# Substitutions in a minibinder against a CHRD domain-containing protein

The target is a CHRD domain-containing protein, or possibly one domain of it, from an unclassified Halalkaliarchaeum.

Target sequence: MVDRTYTSRRTALKLIGIGGGMLLGSGTATADHGGSHPGPTFFARLSDNPSIPGHDKVRSRGRGRVDLEGDSDGTELHFELHVANLEGGAFAAHIHGEGRADGPIWVTLYEGEPINDEKLTGTIRDDDVDKSVGTVRNLIWNELVEGNGVVNVHTKFESGGEIAGIVRPRPVGGWIAV

Starting binder sequence: MSRRDRRALYRFARELRRLRRRYFPGDPYDSEDAFEDDYLELLDRAPPRIRRAYSVLYYPGDGEEFERLERAA

All structures and outcomes here are computed predictions, not measurements.

## Tyr29His and Leu57Met

The binder's Tyr29, in a loop, has no lasting contact with the target, and Leu57, in helix 3, only grazes target Ile176. How does a candidate with Tyr29His and Leu57Met look for binding?

Promising: predicted binding improves, and this candidate becomes the parent sequence, on which later substitutions are made. Neither new side chain engages the target consistently. The binder repositions and its Glu32 leaves target Leu24, but the contacts do not explain the gain.

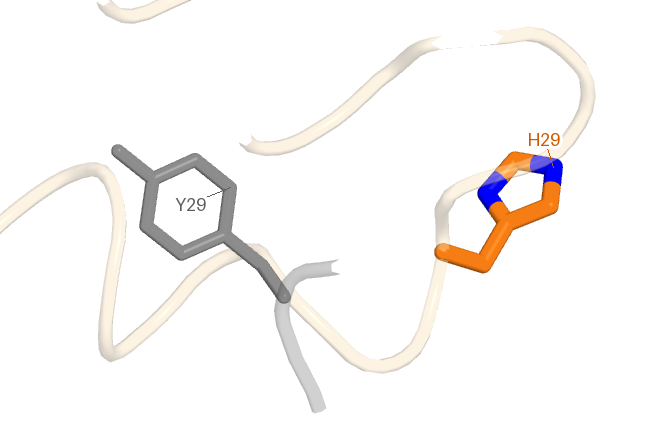
Tyr29His, with the old binder overlaid on the new pose and no target residue close enough to draw; close-ups show old side chains in gray, new ones in orange and target residues in blue. These views use one predicted model apiece and draw its polar contacts as dashes; the text follows the consensus of the predictions, so the two can differ.

## Phe24Tyr and Phe35Asp

Binder Phe24 lies in a loop without a regular target partner, while Phe35, in helix 2, rests against target Pro171. Would swapping the parent sequence for the Phe24Tyr, Phe35Asp candidate improve predicted binding?

No, it is a large setback, with no reliable model of the complex. A carboxylate is a poor replacement for an aromatic ring beside a nonpolar proline, so Phe35Asp is the likelier cause, though the two substitutions are not separated.

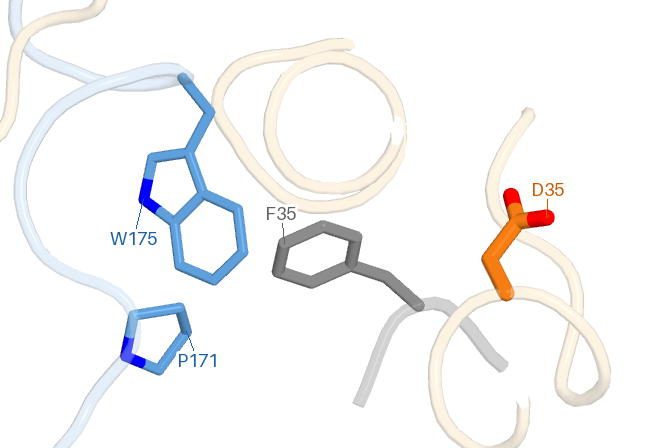
Phe35Asp laid onto the earlier pose, with target Pro171 and Trp175.

## Glu32Ala and Asp44Asn

The binder's loop residue Glu32 now has no consistent contact, and Asp44, in helix 2, forms a salt bridge with target Arg168. Is it true that Glu32Ala with Asp44Asn would impair recognition of the target?

True: predicted recognition is severely impaired, and the binder cannot be placed with confidence. Asparagine keeps aspartate's shape but lacks the charge that attracts arginine. That may matter, although Ala32 could also contribute.

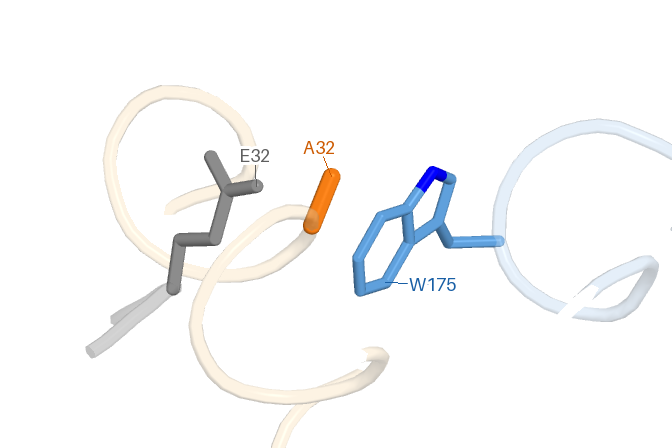
Glu32Ala laid onto the earlier pose, near target Trp175.

## Asp44Glu and Tyr58Asp

Binder Asp44 pairs with target Arg168, and Tyr58, in helix 3, covers target Val172. How do Asp44Glu and Tyr58Asp look for binding?

Very poor: predicted binding deteriorates sharply, and no dependable pose emerges. Glutamate preserves the charge at 44 but lengthens the side chain, while Asp58 puts a charge where a ring met a hydrophobic valine. Either could be responsible.

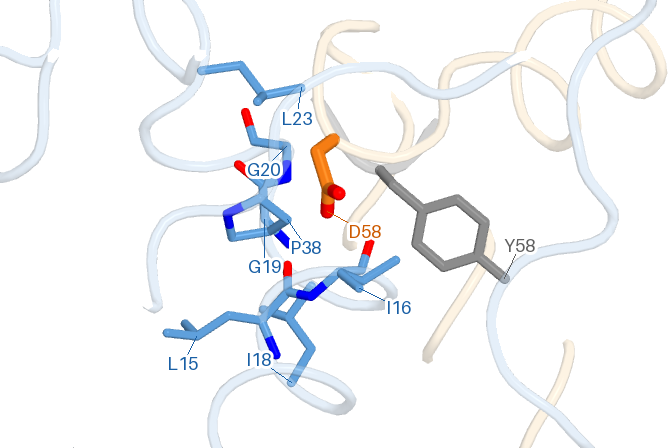
Tyr58Asp laid onto the earlier pose, with target residues including Leu15, Ile18, Leu23 and Pro38.

## Asp37Ala and Pro60Leu

In binder helix 2, Asp37 makes a salt bridge with Arg45 on a target strand. Binder Pro60, in helix 3, has no stable contact. Would adopting Asp37Ala and Pro60Leu give a better predicted binder?

No, it is a major step back, and the modelled placement becomes uncertain. Alanine cannot pair with arginine, which offers a plausible reason, but this candidate alone cannot clear Leu60.

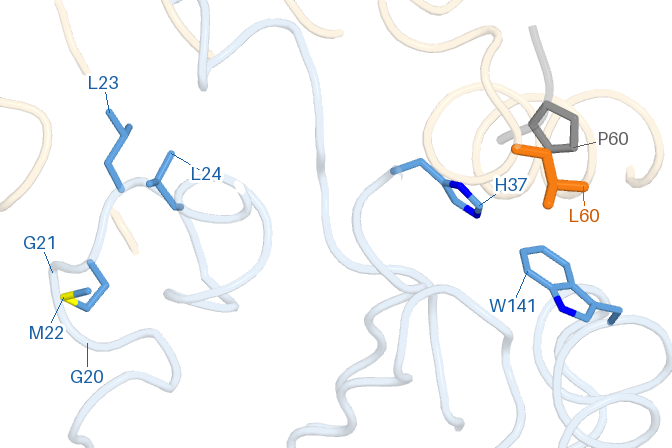
Pro60Leu, with target residues including Leu23, Leu24, His37 and Trp141.

## Ser55Phe and Pro60Leu

Ser55, in binder helix 3, touches target Val145 and Pro169, while binder Pro60 has no regular partner. Would Ser55Phe with Pro60Leu impair recognition?

No, predicted recognition improves greatly, and this candidate becomes the parent sequence. Phe55 keeps the serine's contacts and also reaches target Val172, while Leu60 lies against target Trp141. As the binder resettles, its Arg20 meets target Trp175, its Arg51 hydrogen-bonds to the backbone of target Glu146, and its Arg52 hydrogen-bonds to target Asn142.

The larger hydrophobic side chains probably bury more of this nonpolar surface, though their shares are unknown. Leu60's presence here also points to Asp37Ala as the previous candidate's problem.

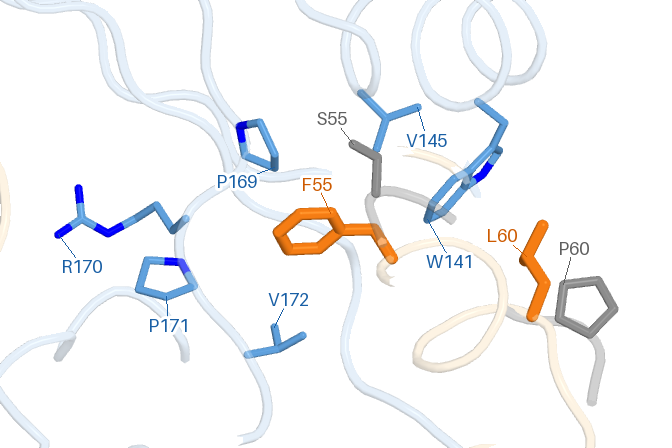
Ser55Phe and Pro60Leu, with the old binder overlaid on the new pose and target residues including Trp141, Val145, Pro169 and Val172.

## Asp44Tyr and Asp62Gln

Binder Asp44 is the charged partner of target Arg168, whereas binder Asp62 sits in a loop with no persistent contact. What is the outlook for Asp44Tyr with Asp62Gln?

Poor: predicted binding falls steeply, leaving no trustworthy pose. Asn, Glu and Tyr at 44 have all accompanied large losses, suggesting that both aspartate's charge and its short reach matter. Each came with another substitution, so this remains an inference.

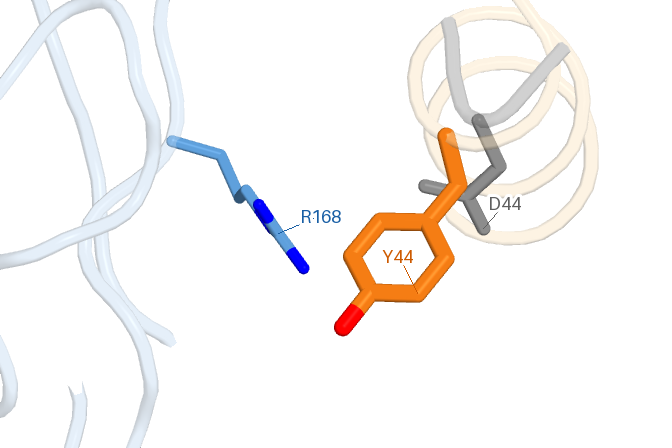
Asp44Tyr beside target Arg168.

## Glu67His

Glu67, in binder helix 4, makes no sustained contact with the target. Would trading the parent sequence for the Glu67His candidate improve predicted binding?

No, it is a lateral change, and the parent sequence stays. His67 finds no regular partner either, which probably explains why removing this charge matters little.

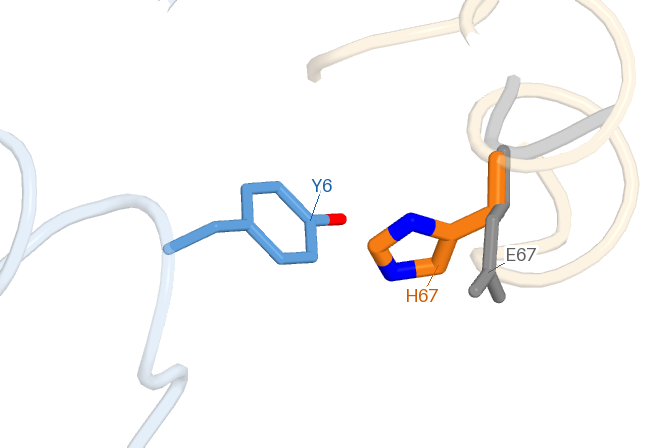
Glu67His, with the old binder overlaid on the new pose, near target Tyr6.

## Arg17Leu and Glu36Asp

Arg17, in binder helix 1, lies against target Gly174. Glu36, in helix 2, touches target Phe43 and Arg45 and forms salt bridges with target Arg45 and Arg65. Arg17Leu with Glu36Asp would impair recognition: true?

True, predicted recognition is much weaker. Leu17 still meets Gly174, and Asp36 keeps Phe43 and Arg65 but loses Arg45. The binder moves, and its Arg51, Phe55 and Phe66 lose their respective contacts with target Glu146, Val145 and Gly173. Aspartate may be too short to span the arginines, although Leu17 may share the blame.

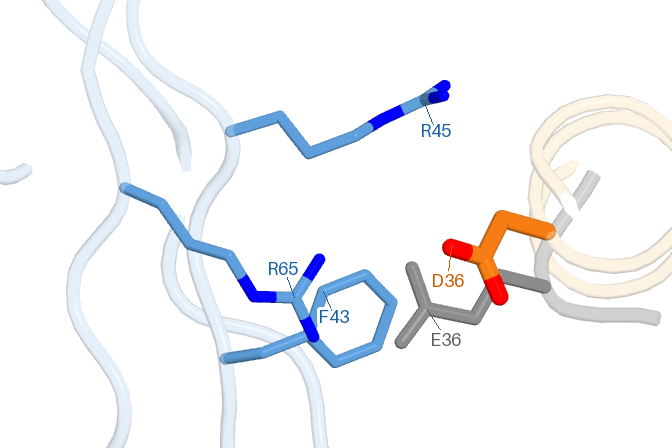
Glu36Asp, with the old binder overlaid on the new pose, beside target Phe43, Arg45 and Arg65.

## Glu32Asn

The binder's Glu32, in the loop before helix 2, has no lasting hold on the target. How does Glu32Asn look for binding?

Promising: predicted binding improves, making this the parent sequence. Asn32 has no consistent contact itself, but nearby binder Pro28 and His29 now rest against target Trp175, and His29 hydrogen-bonds to it. The benefit seems indirect, perhaps because asparagine favors a loop shape that presents these neighbors to the tryptophan.

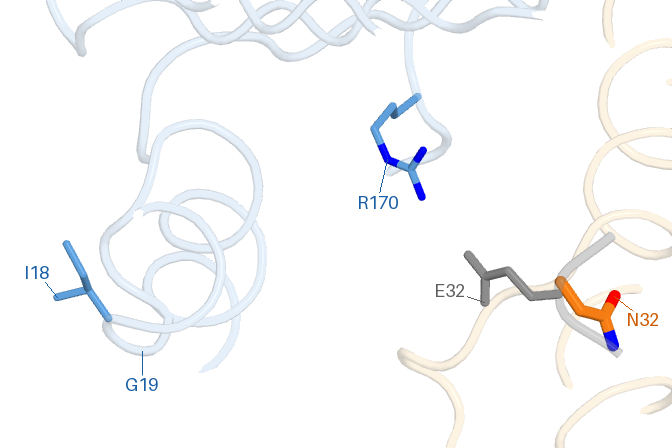
Glu32Asn, with target Ile18, Gly19 and Arg170.

## Arg20Lys and Arg52Glu

Arg20, in binder helix 1, hydrogen-bonds to the backbone of target Pro171 and Gly173 and lies along Gly174 and Trp175. Arg52, in binder helix 3, hydrogen-bonds to the target's Trp141 backbone and Asn142, touches Val145 and forms a salt bridge with Glu146. Would switching to Arg20Lys and Arg52Glu improve predicted binding?

No, it is a setback. Lys20 retains only the glycines, and Glu52 loses the hydrogen bonds and brings a negative charge close to Glu146. The binder shifts, and its His29 and Asp33 lose hydrogen bonds to target Trp175 and Arg45. Both charge repulsion and the loss of arginine's broad, hydrogen-bonding tip may contribute.

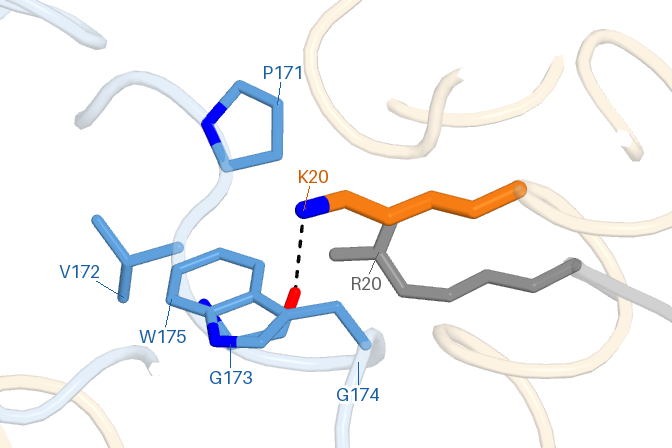
Arg20Lys beside target Pro171, Val172, Gly173, Gly174 and Trp175.

## Tyr39Ser

Tyr39, in binder helix 2, nestles against target Phe43, Arg170 and Pro171 and hydrogen-bonds to the backbone of Pro169. Is it true that Tyr39Ser would impair recognition?

Yes, predicted recognition suffers badly, and no convincing pose is found. This substitution comes alone, so the loss belongs to position 39. Serine retains a hydroxyl but probably cannot reach the same backbone or fill the ring's space.

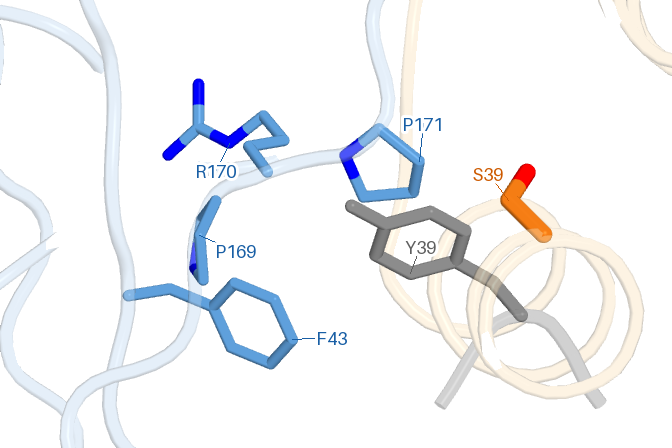
Tyr39Ser, with target Phe43, Pro169, Arg170 and Pro171.

## Leu16Ser and Tyr54Thr

Leu16, in binder helix 1, leans on target Pro171. Tyr54, in helix 3, touches target Val172 and hydrogen-bonds to its backbone. How do Leu16Ser and Tyr54Thr look for binding?

Very poor: predicted binding drops markedly. Neither smaller residue keeps hold of the target. In the altered pose, binder Phe55 gains target Pro40 and Trp141, but binder Arg20 loses target Gly173, Gly174 and Trp175. Together the original side chains appear to hold this target loop in place.

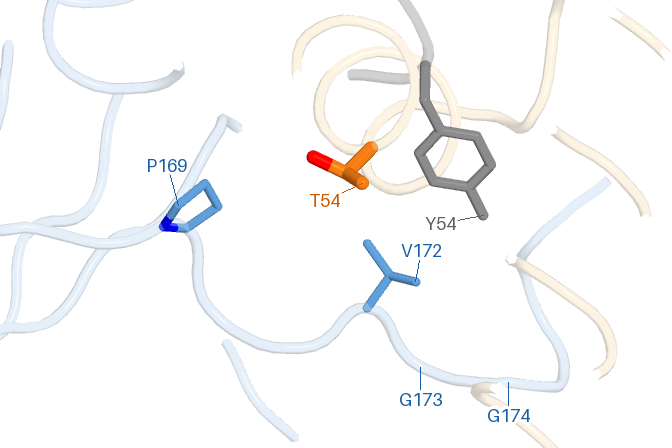
Tyr54Thr, with target Pro169, Val172, Gly173 and Gly174.

## His29Tyr and Glu36Trp

Binder His29 touches target Thr28 and Trp175, hydrogen-bonding to the latter. Binder Glu36 touches target Phe43 and now pairs with Arg45, Arg65 and Arg170. Would the His29Tyr, Glu36Trp candidate be a better predicted binder than the parent sequence?

No, it is a step backward. Tyr29 merely brushes target Arg170, Pro171 and Trp175. Trp36 contacts target Phe43, Arg45 and Pro171 but cannot form salt bridges. Binder Asp33 trades its backbone hydrogen bond with Arg45 for a salt bridge, while binder Pro28 and Tyr39 lose Trp175 and Phe43, respectively. Bulk seems not to repay the lost polar contacts, though neither substitution is isolated.

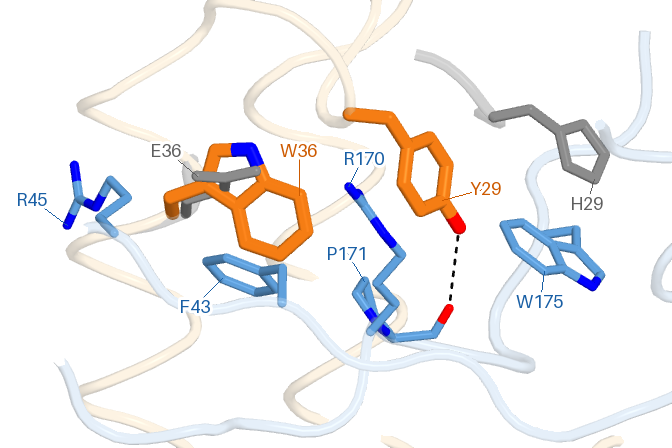
Glu36Trp and His29Tyr, with the old binder overlaid on the new pose, beside target Phe43, Arg45, Arg170, Pro171 and Trp175.

## Pro28Tyr and Leu40Tyr

The binder's loop residue Pro28 sits against target Trp175, and Leu40, in helix 2, against target Phe43 and Arg168. Would Pro28Tyr with Leu40Tyr impair recognition?

Yes, predicted recognition weakens. Tyr28 loses the tryptophan, while Tyr40 keeps the leucine's partners. Binder Arg20 gains packing against target Pro171, but binder Glu36 loses its salt bridge with target Arg170. The loop may need proline's rigidity, or Tyr40 may crowd its neighbors.

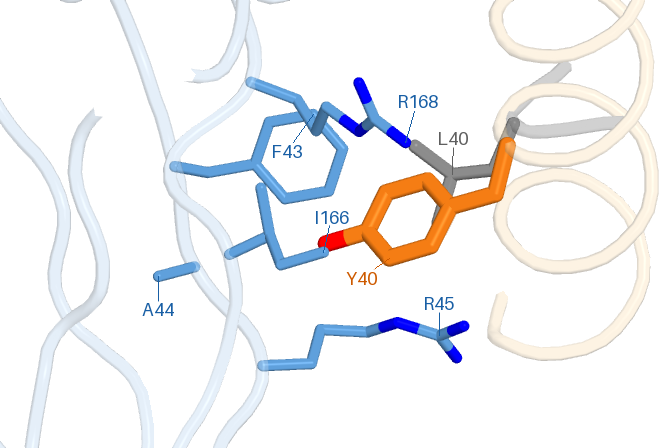
Leu40Tyr, with target residues including Phe43, Arg45 and Arg168.

## Arg21Gln

Arg21, in binder helix 1, only skims target Ile176. How does Arg21Gln look for binding?

Unremarkable, with predicted binding about unchanged, so the parent sequence is kept. The binder moves and Gln21 skims target Ala177 instead. This peripheral position apparently has little need of its charge.

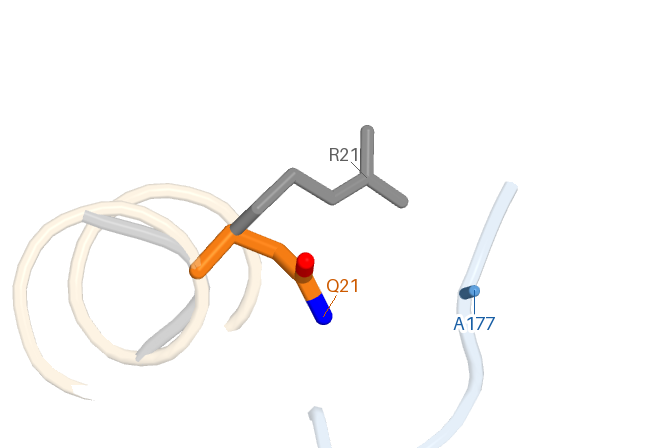
Arg21Gln, with the old binder overlaid on the new pose, near target Ala177.

## Phe55Asp

Binder Phe55 fits against target Val145, Pro169 and Val172. Would replacing the parent sequence with the Phe55Asp candidate improve predicted binding?

No, it is a large setback. Asp55 retains only Pro169. The binder reorients, its His29 and Tyr58 lose target Trp175, and Tyr58 picks up target Gly173. A small, charged residue probably suits this hydrophobic patch badly. The result supports a role for Phe55, without showing how much of the earlier gain it supplied.

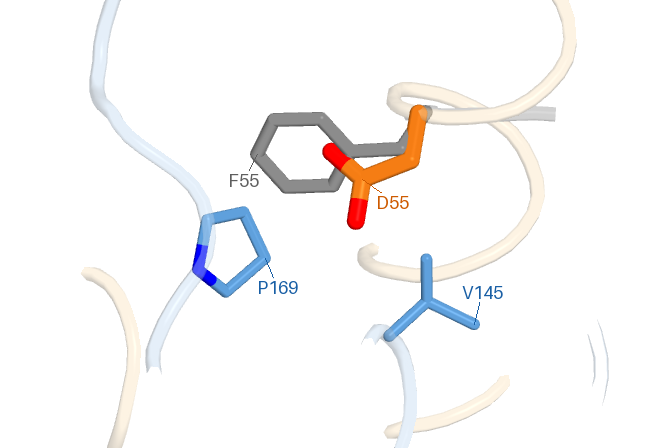
Phe55Asp, with the old binder overlaid on the new pose, beside target Val145 and Pro169.

## Tyr39Gly

Binder Tyr39 spans target Phe43, Arg170 and Pro171 and hydrogen-bonds to the Pro169 backbone. Tyr39Gly would impair recognition: true?

True, predicted recognition is greatly impaired. Gly39 makes only glancing contact with Pro171. In the displaced binder, Leu16 gains target Val172 and Asp33 gains a salt bridge with target Arg45, but Leu43 and Arg52 lose packing against target Arg168 and Glu146. Glycine may loosen the helix, but the missing tyrosine side chain would explain both this result and the serine one.

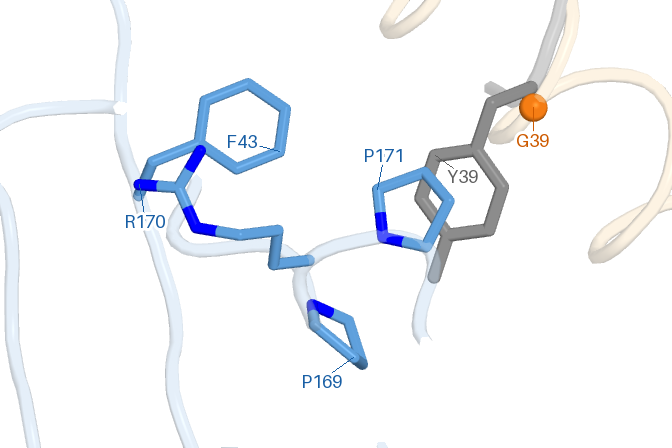
Tyr39Gly, with target Phe43, Pro169, Arg170 and Pro171.

## What this target wants from a binder

The best design carries Tyr29His, Glu32Asn, Ser55Phe, Leu57Met and Pro60Leu. Its interface is confidently modelled, and its predicted binding is far better than the starting binder's.

Final binder sequence: MSRRDRRALYRFARELRRLRRRYFPGDPHDSNDAFEDDYLELLDRAPPRIRRAYFVMYYLGDGEEFERLERAA

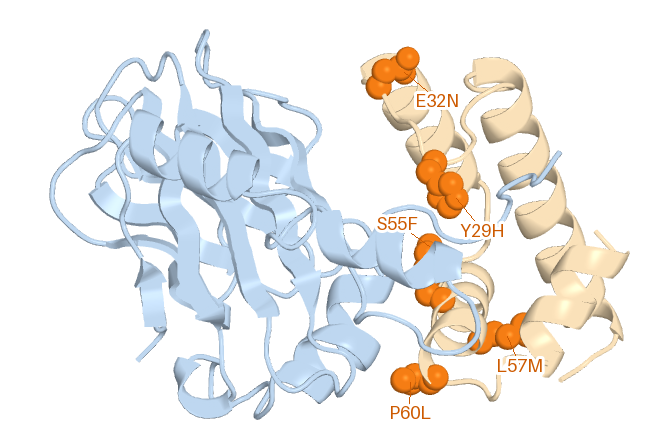
The final complex, with the target in pale blue, the binder in pale orange and side chains that differ from the start as orange spheres.

The predictions favor large hydrophobic and aromatic side chains around the target loop from Pro169 to Trp175. The clearest cases are binder Tyr39, which combines a ring with a hydrogen bond to the target backbone, and Phe55, between target Val145 and Val172. Paired substitutions give less direct support to binder Leu16 and Phe35 at target Pro171, Tyr54 and Tyr58 at Val172, and Leu60 at Trp141.

They also appear to favor acids of suitable length facing the target's arginines: binder Glu36 at Arg45, Arg65 and Arg170, Asp37 at Arg45, and Asp44 at Arg168. Binder arginines suit position 20, along the target loop's backbone, and position 52, beside target Glu146. Asn32 seems to help binder Pro28 and His29 meet target Trp175, while positions 21 and 67 tolerate the substitutions tried.

The predictions argue against shrinking the aromatic anchors, placing acids against hydrophobic patches or target Glu146, and assuming that side chains of the same charge are interchangeable.